# Mutating a minibinder against ribosomal protein bS6

The target is the bacterial small ribosomal subunit protein bS6.

Target sequence: MASSYRAIVVLNPTLGDEGLTALTDSIKAKVESSATIDSLDVLGMKQLAYEIEDQRNGYYVQINFTAEGDFPSELERVLNITDGVLRYLVVRIGE

Starting binder sequence: GEEYTREEVERIARRWREEIRRRLIRKGFTDEERIEIAILIILQFALDAGEFSDEEIDAFVAEF

This is the structural model for those sequences.
């Protein structure tokens, strides 16, 4: 029924420290609302392998979570329309 | 790990991009957009580790 997932989200540095924290907290809250967070790691500012929206750096957040149903797809949909998210990837782990 | 110049990052990305792509396809990735995003993330993780090898790349790909 439930599966384990990993979300890696790359945030736009132009949000600034407060904006990055606020967006990270918002994403955390979204995941907590419908899933169990197994771990959340703020990996911090990293050099991007290529520029995205004129940014050479991105702010990386990794969330491992356990969810049922279609929540992972719902999370992807939300991230896709969220300002300040440069890239995201949600994968099922363990398989 | 965080001390690469932009030139070095781009060079490393060109060197390893297709190697990572092949491993992702073998693992079962089929969507090109998801593959490109995974390549970006894996390259960043490898840059943090500070050294590229087949073993390190395999380990990062296994996370996906």
């Amino acid at each position: 029924m439930a599966s384990s997932y990993r979300a890696i989200v790359v945030l736009n540095p132009t949000l600034g420290d407060e904006g990055l924290t606020a967006l990270t907290d918002s994403i955390k809250a979204k995941v907590e609302s419908s899933a169990t967070i197994d771990s959340l790691d703020v990996l911090g500012m990293k050099q991007l392998a290529y520029e995205i929206e004129d940014q050479r750096n991105g702010y990386y957040v990794q969330i491992n979570f356990t969810a049922e149903g279609d929540f992972p797809s719902e999370l992807e949909r939300v991230l896709n329309i969220t300002d300040g998210v440069l890239r995201y990837l949600v994968v099922r782990i363990g398989e | 790990g965080e001390e690469y110049t932009r030139e070095e990052v781009e060079r490393i990305a060109r060197r390893w991009r297709e190697e990572i792509r092949r491993r992702l396809i073998r693992k079962g990735f089929t969507d090109e957009e998801r593959i490109e995003i995974a390549i970006l993330i894996i390259l960043q993780f490898a840059l943090d580790a500070g050294e590229f090898s087949d073993e390190e790349i395999d380990a990062f790909v296994a996370e996906f």

All structures and effects on binding described here are computed, not measured.

1. The first design puts valine in place of the binder's Arg34, tryptophan in place of Glu36 and tyrosine in place of Asp48, all in helix 2. Arg34 forms a salt bridge with target Glu76, lies against Leu89 and hydrogen-bonds to the Val90 backbone. Glu36 grazes target Tyr50, and Asp48 pairs with target Lys46. The predicted effect is strongly affinity-reducing, so the starting binder remains the parent. No reliable bound arrangement emerges. Removing both salt bridges is a plausible cause, but the mutations cannot be judged separately here.

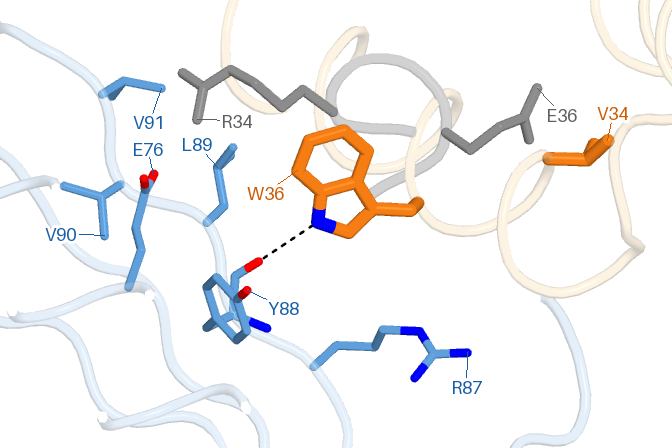
Tryptophan in place of Glu36 and valine in place of Arg34 near target Glu76, Arg87 and Leu89, with old side chains gray, new ones orange and target residues blue. These views use one predicted model apiece and draw its polar contacts as dashes; the description keeps to bonds found in a majority of the models.

2. Serine goes in place of Val9 in helix 1, and glutamine in place of Glu63 in helix 3. Val9 rests on target Ala49, while Glu63 makes a salt bridge and a backbone hydrogen bond with target Arg6. The variant gives a predicted affinity loss and is dropped. Ser9 only brushes target Gln47 and Ala49, and Gln63 keeps just the hydrogen bond. Binder Leu40 shifts from target Ala49 to Ile52, while binder Leu47 settles on Ala49. Poorer nonpolar packing or the missing charge could be responsible.

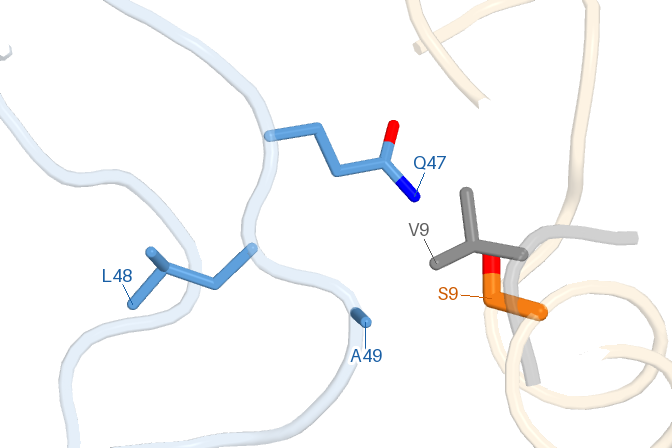
Serine in place of Val9, beside target Gln47, Leu48 and Ala49.

3. Tyrosine in place of Arg34 is the only mutation, changing the residue that engages target Glu76, Leu89 and Val90. My read of the prediction is probably a large loss in affinity, and the parent stays. The complex cannot be modelled with confidence. A rigid, neutral ring presumably cannot stand in for a flexible, positive side chain that reaches both a carboxylate and the backbone.

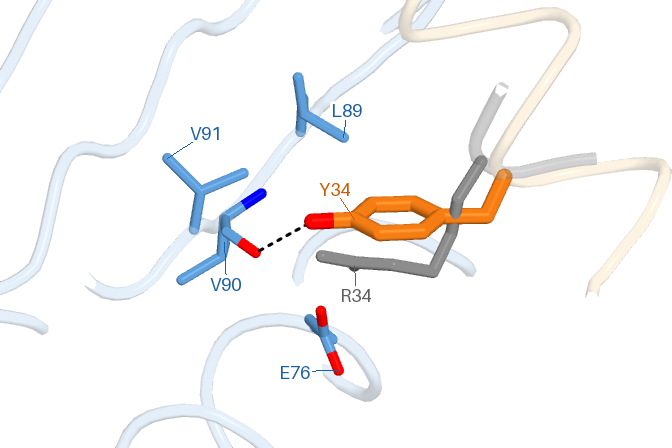
Tyrosine in place of Arg34, with target Glu76, Leu89, Val90 and Val91.

4. This design has arginine in place of Leu40, a helix 2 residue nestled against target Ala49, Tyr50 and Arg87. Once it is introduced, the binder is predicted to become much weaker, so leucine is retained. There is no trustworthy pose to inspect. The likely difficulty is that a positive charge enters a largely nonpolar contact, right beside the target's positive Arg87.

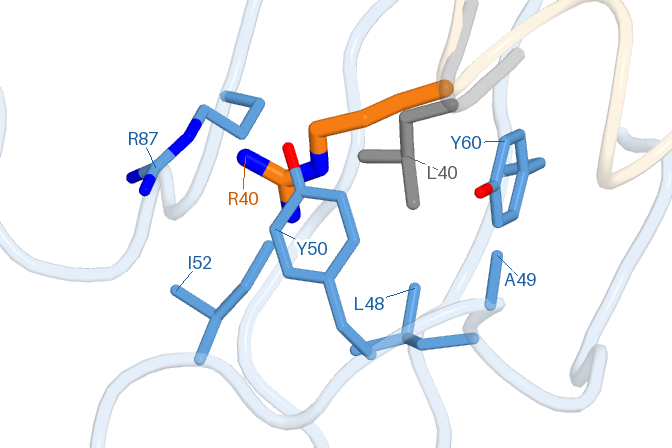
Arginine in place of Leu40, laid onto the parent's pose near target Ala49, Tyr50 and Arg87.

5. Leucine goes in place of Phe64, the binder's last residue, which touches target Ile8 and Leu89. The prediction is that this may make the binder more potent at binding than its parent, and the design becomes the new parent. Leu64 keeps the contact with target Leu89 but gives up Ile8. The contacts do not explain the gain, though a smaller nonpolar group may fit more comfortably.

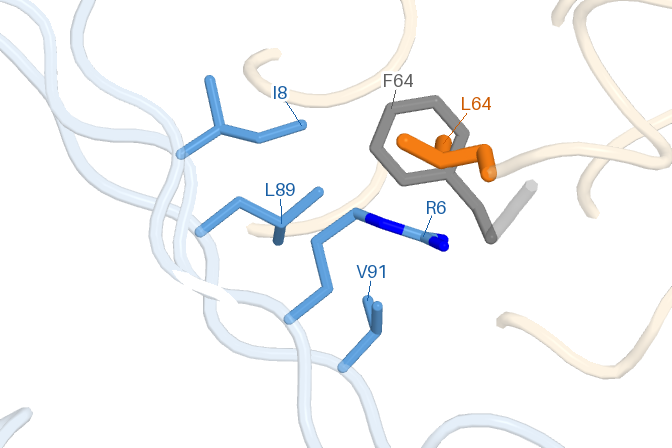
Leucine in place of Phe64, with target Arg6, Ile8, Leu89 and Val91.

6. Next come lysine in place of Glu3, in the opening loop, and isoleucine in place of Val9. Glu3 has no stable partner on the target, and Val9 sits on target Ala49. The pair is computed to be affinity-enhancing, and both are carried forward. Lys3 makes a backbone hydrogen bond to target Gln47, and Ile9 spans Gln47 and Ala49. Binder Glu2 also meets Gln47, and binder Leu40 regains its contact with target Arg87. Isoleucine's extra carbon may fill space that valine leaves open, but either mutation could supply the gain.

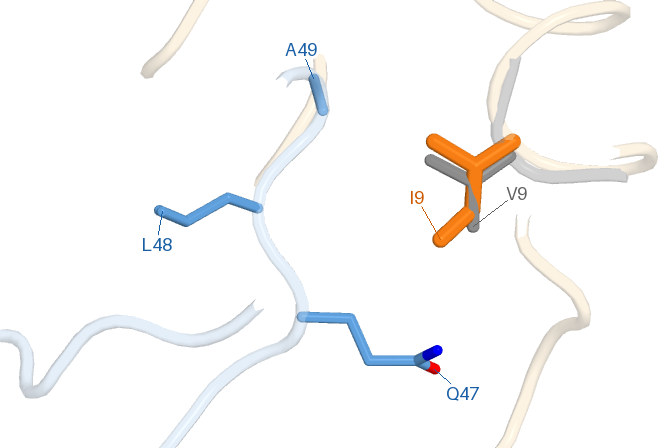
Isoleucine in place of Val9, beside target Gln47, Leu48 and Ala49.

7. This design combines alanine in place of Ile9 with two helix 2 mutations, methionine in place of Ile39 and phenylalanine in place of Leu47. Ile9 covers target Gln47 and Ala49, Ile39 makes no lasting target contact, and Leu47 skims Gln47. The variant brings a large predicted affinity loss and is set aside. Neither Ala9 nor Met39 holds the target. Phe47 meets target Ala49 as binder Leu40 loses it, and binder Ile37 reaches target Leu89. Disturbed packing around Ala49 is a reasonable guess at the cause.

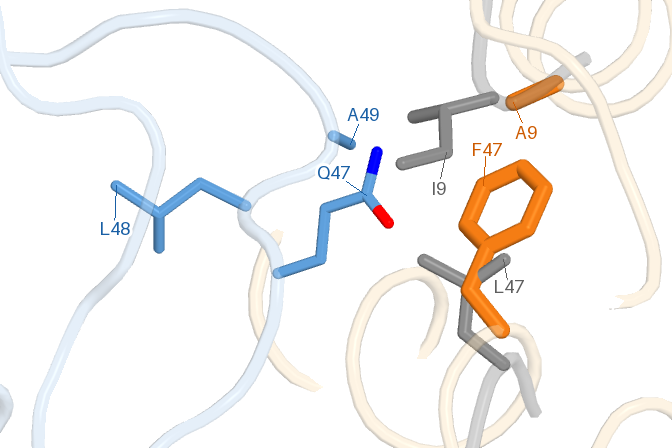
Alanine in place of Ile9 and phenylalanine in place of Leu47, with target Gln47, Leu48 and Ala49.

8. The binder takes glutamine in place of Glu2, serine in place of Ala13 in helix 1, and threonine in place of Leu47. Glu2 leans on target Gln47, while Ala13 and Leu47 lightly touch target Ala49 and Gln47, respectively. I read the prediction as probably a large loss in affinity, leaving the parent unchanged. None of the new residues keeps a steady target contact, and binder Lys3 loses its hydrogen bond to Gln47. Together, the mutations seem to loosen this edge of the interface.

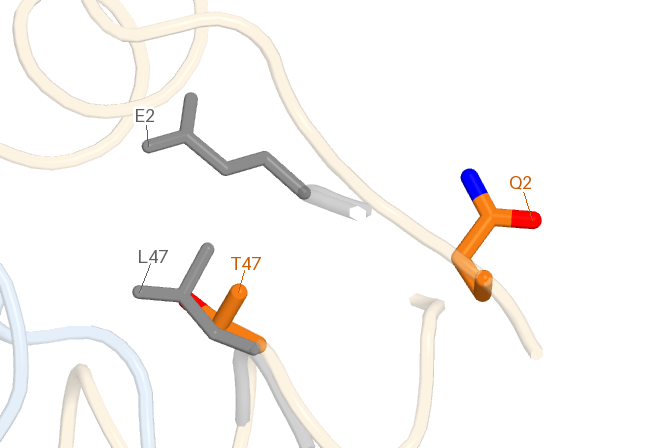
Glutamine in place of Glu2 and threonine in place of Leu47, with the parent laid onto the new pose.

9. Lysine goes in place of Arg34, the partner of target Glu76, Leu89 and Val90. With this mutation the binder is expected to become weaker, so arginine stays. Lys34 reproduces the salt bridge, the packing and the hydrogen bond, and binder Phe29 gains contact with target Val91. These contacts do not account for the loss. Arginine's broad guanidinium group may bridge the carboxylate and backbone with better geometry than lysine's single amine.

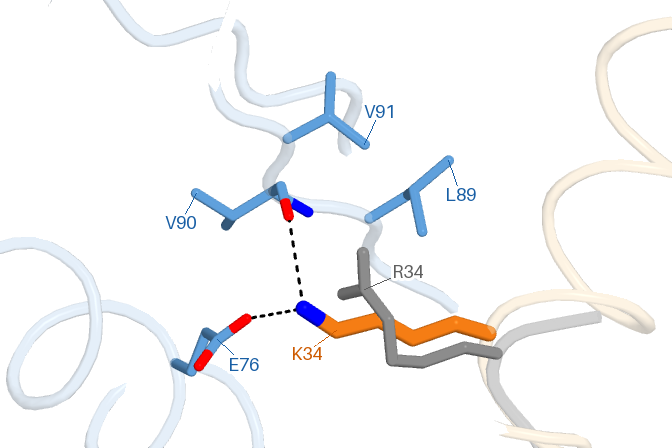
Lysine in place of Arg34, with target Glu76, Leu89, Val90 and Val91.

10. Lysine in place of Arg34 now comes with tyrosine in place of the binder's Phe60, in helix 3. Arg34 holds target Glu76, Leu89 and Val90, whereas Phe60 has no consistent target contact. As modelled, the pair may leave the binder less potent at binding than the parent, and neither is kept. Lys34 again makes arginine's contacts, and binder Tyr60 finds no steady target partner. Binder Phe29 and Ile37 gain target Val91 and Tyr88, respectively. Since lysine alone is unfavorable, the simplest inference is that tyrosine fails to compensate.

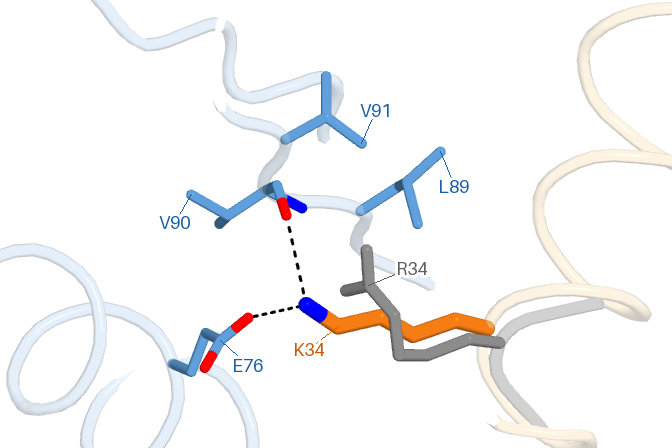
Lysine in place of Arg34 in the double mutant, near target Glu76, Leu89 and Val90.

11. Isoleucine in place of Leu40 changes the branching of the side chain that lies against target Ala49, Tyr50 and Arg87. The mutation is predicted to be affinity-reducing, and the parent stands. Ile40 retains only Tyr50, while binder Leu47 picks up target Ala49. The two isomers are similarly hydrophobic, so shape probably matters: leucine branches farther from the backbone, where its methyl groups may better reach the target.

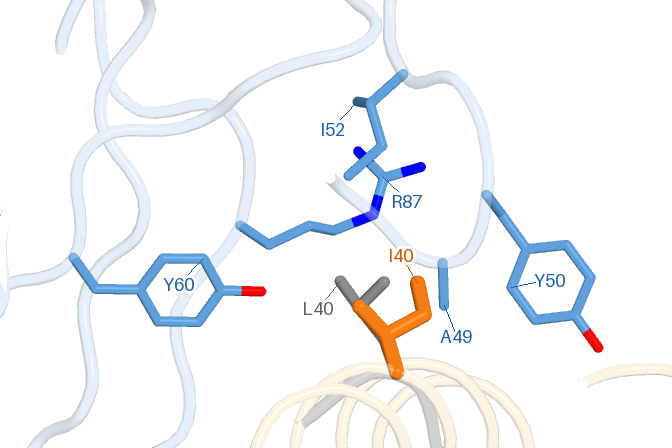
Isoleucine in place of Leu40, among target Ala49, Tyr50, Ile52 and Arg87.

12. Serine goes in place of Leu47, which makes only glancing contact with target Gln47. This variant yields a large predicted affinity loss and is discarded. Ser47 has no steady target contact, binder Glu2 and Lys3 lose their holds on Gln47, and binder Arg6 stops packing against target Arg56, although binder Phe45 gains target Leu43. Leucine may brace the binder's N-terminal region, which would explain how a residue with so little direct contact matters so much.

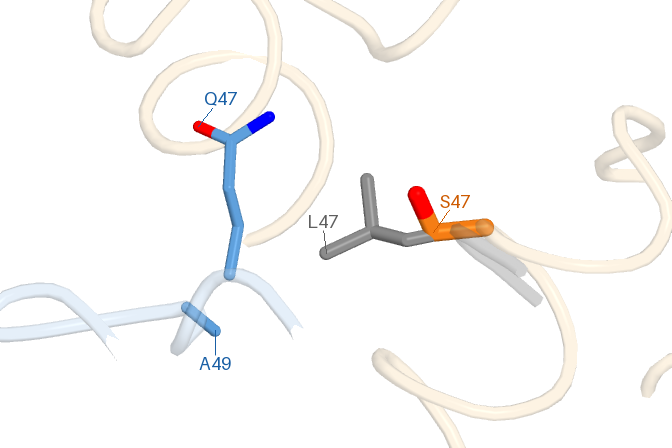
Serine in place of Leu47, near target Gln47 and Ala49.

13. This design has glutamate in place of Arg15 in helix 1, with valine in place of Ile42 and glycine in place of Gln44 in helix 2. Only Gln44 steadily touches the target, at Lys46 and Tyr60. My reading of the prediction is probably a gain in affinity, and the design becomes the parent. Gly44 just grazes target Lys46, Gln47 and Tyr60, but binder Phe29 now lies on target Leu89 and Val91, and binder Phe45 on target Leu43. Glycine usually destabilizes a helix, yet less bulk may let this one seat better. No single mutation can be credited.

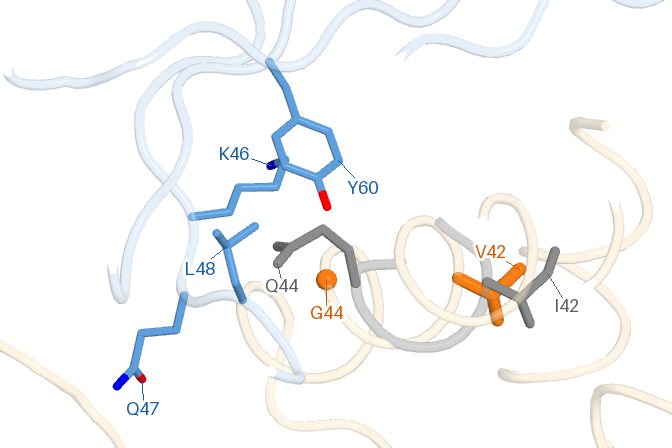
Glycine in place of Gln44 and valine in place of Ile42, with target Lys46, Gln47 and Tyr60.

14. Threonine goes in place of Phe29, in the loop before helix 2, and methionine in place of Ala38, within that helix. Phe29 covers target Leu89 and Val91, and Ala38 scarcely reaches Leu89. Once both are introduced, the binder is predicted to become far weaker, and neither is adopted. No dependable pose results. Losing the ring may uncover a nonpolar patch, or methionine may crowd it.

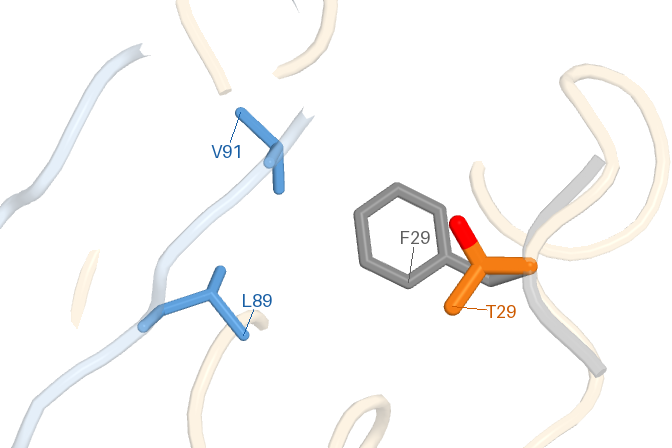
Threonine in place of Phe29, laid onto the parent's pose beside target Leu89 and Val91.

15. The mutations are tryptophan in place of Arg6 in helix 1, tyrosine in place of Ile9 and leucine in place of Glu36. Binder Arg6 hydrogen-bonds to the backbone of target Leu48 and Ala49, and lies against target Arg56 despite their like charges. Ile9 contacts target Gln47 and Ala49, and Glu36 brushes target Tyr50. By prediction, the set may render the binder far less potent at binding than the parent, which is kept. The binder's placement is uncertain. Lost hydrogen bonds and crowding by two large rings are both possible causes.

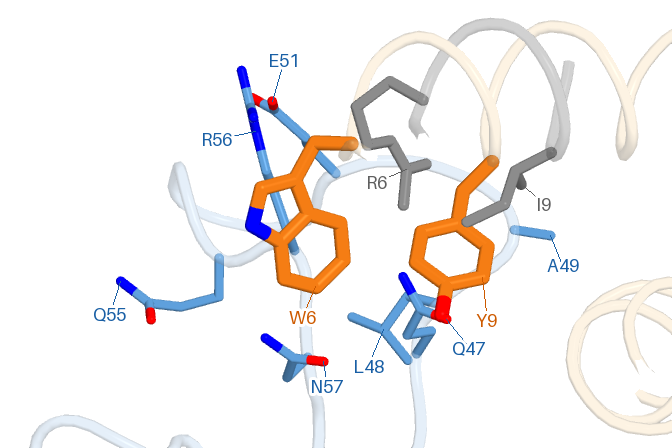
Tryptophan in place of Arg6 and tyrosine in place of Ile9, laid onto the parent's pose near target Gln47, Leu48, Ala49 and Arg56.

16. The binder receives glycine in place of Lys3, tyrosine in place of Phe45 in helix 2, and proline in place of Leu64. Lys3 hydrogen-bonds to target Gln47, Phe45 sits among target Ile8, Leu43, Lys46 and Tyr60, and Leu64 touches target Leu89. The combination is computed to be strongly affinity-reducing and is dropped. Tyr45 hydrogen-bonds to target Gln62 but loses Ile8 and Lys46. Gly3 only skims Gln47, and Pro64 grazes target Val91 and Arg92. Binder Ala62 gains target Ile93, but binder Glu2 leaves Gln47 and Glu63 loses its hydrogen bond to target Arg6. The new contacts apparently cannot offset these scattered losses.

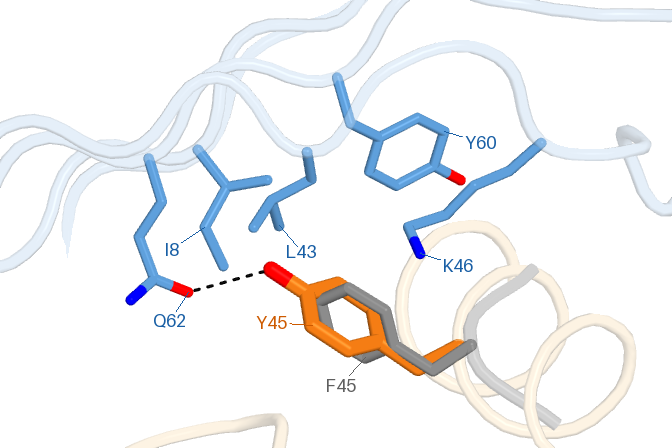
Tyrosine in place of Phe45, among target Ile8, Leu43, Lys46, Tyr60 and Gln62.

17. This design puts valine in place of Arg6, tryptophan in place of Leu40 and leucine in place of Gly44. Binder Arg6 engages target Leu48, Ala49 and Arg56, Leu40 meets target Ala49, Tyr50 and Arg87, and Gly44 lies just within reach of target Lys46, Gln47 and Tyr60. The variant shows a large predicted affinity loss, so the parent remains. Trp40 adds target Val10, Leu48 and Ile52, and Leu44 rests on target Leu48 and Tyr60. However, Val6 lacks arginine's hydrogen bonds, and binder Phe29 and Ile37 lose target Leu89 and Arg87, respectively. Added bulk may gain local contacts while displacing their neighbors.

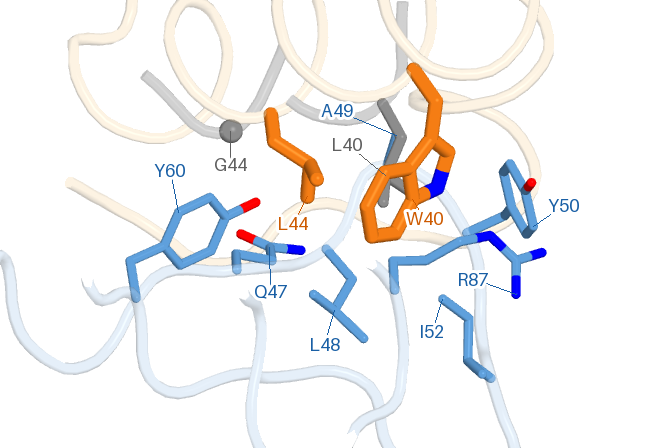
Tryptophan in place of Leu40 and leucine in place of Gly44, with target Leu48, Ala49, Tyr50, Ile52 and Tyr60.

The best overall is design 13, which has a confidently modelled interface and is predicted to bind far better than the start. It carries Leu64 from design 5, Lys3 and Ile9 from design 6, and its own Glu15, Val42 and Gly44.

Final binder sequence: GEKYTREEIERIAREWREEIRRRLIRKGFTDEERIEIAILIVLGFALDAGEFSDEEIDAFVAEL

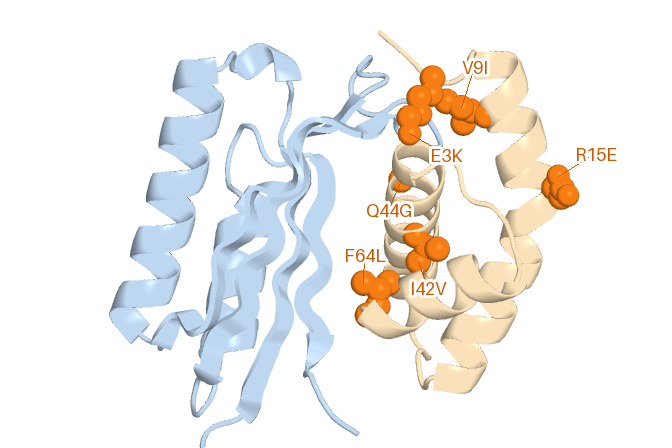
The final complex, with the target pale blue, the binder pale orange and side chains that differ from the start as orange spheres.

Against bS6, the predictions favor a closely fitted nonpolar face on helix 2, flanked by charged anchors. Leucine suits binder position 40, against target Ala49, Tyr50 and Arg87, better than isoleucine or arginine. Arginine suits position 34, facing target Glu76 and the Val90 backbone, better than lysine or tyrosine. Binder Ile37, Ile41, Leu43 and Phe45 complete the face, and Asp48 pairs with target Lys46, though none of these is tested alone.

Around target Gln47 to Ala49, the predictions favor nonpolar Leu47 as a likely support for the binder's opening loop, where Lys3 and Tyr4 make backbone hydrogen bonds. Near target Leu89, they prefer leucine to phenylalanine at binder position 64. Evidence from combined mutations also points, less firmly, to a hydrogen-bonding arginine at 6, isoleucine at 9, phenylalanine at 29 and little bulk at 44.

The predictions argue against positive charge at binder position 40, a neutral residue at 34 and small polar residues at 47. They also warn against adding bulk merely to touch more of the target, since extra contacts in one place can come with losses in another.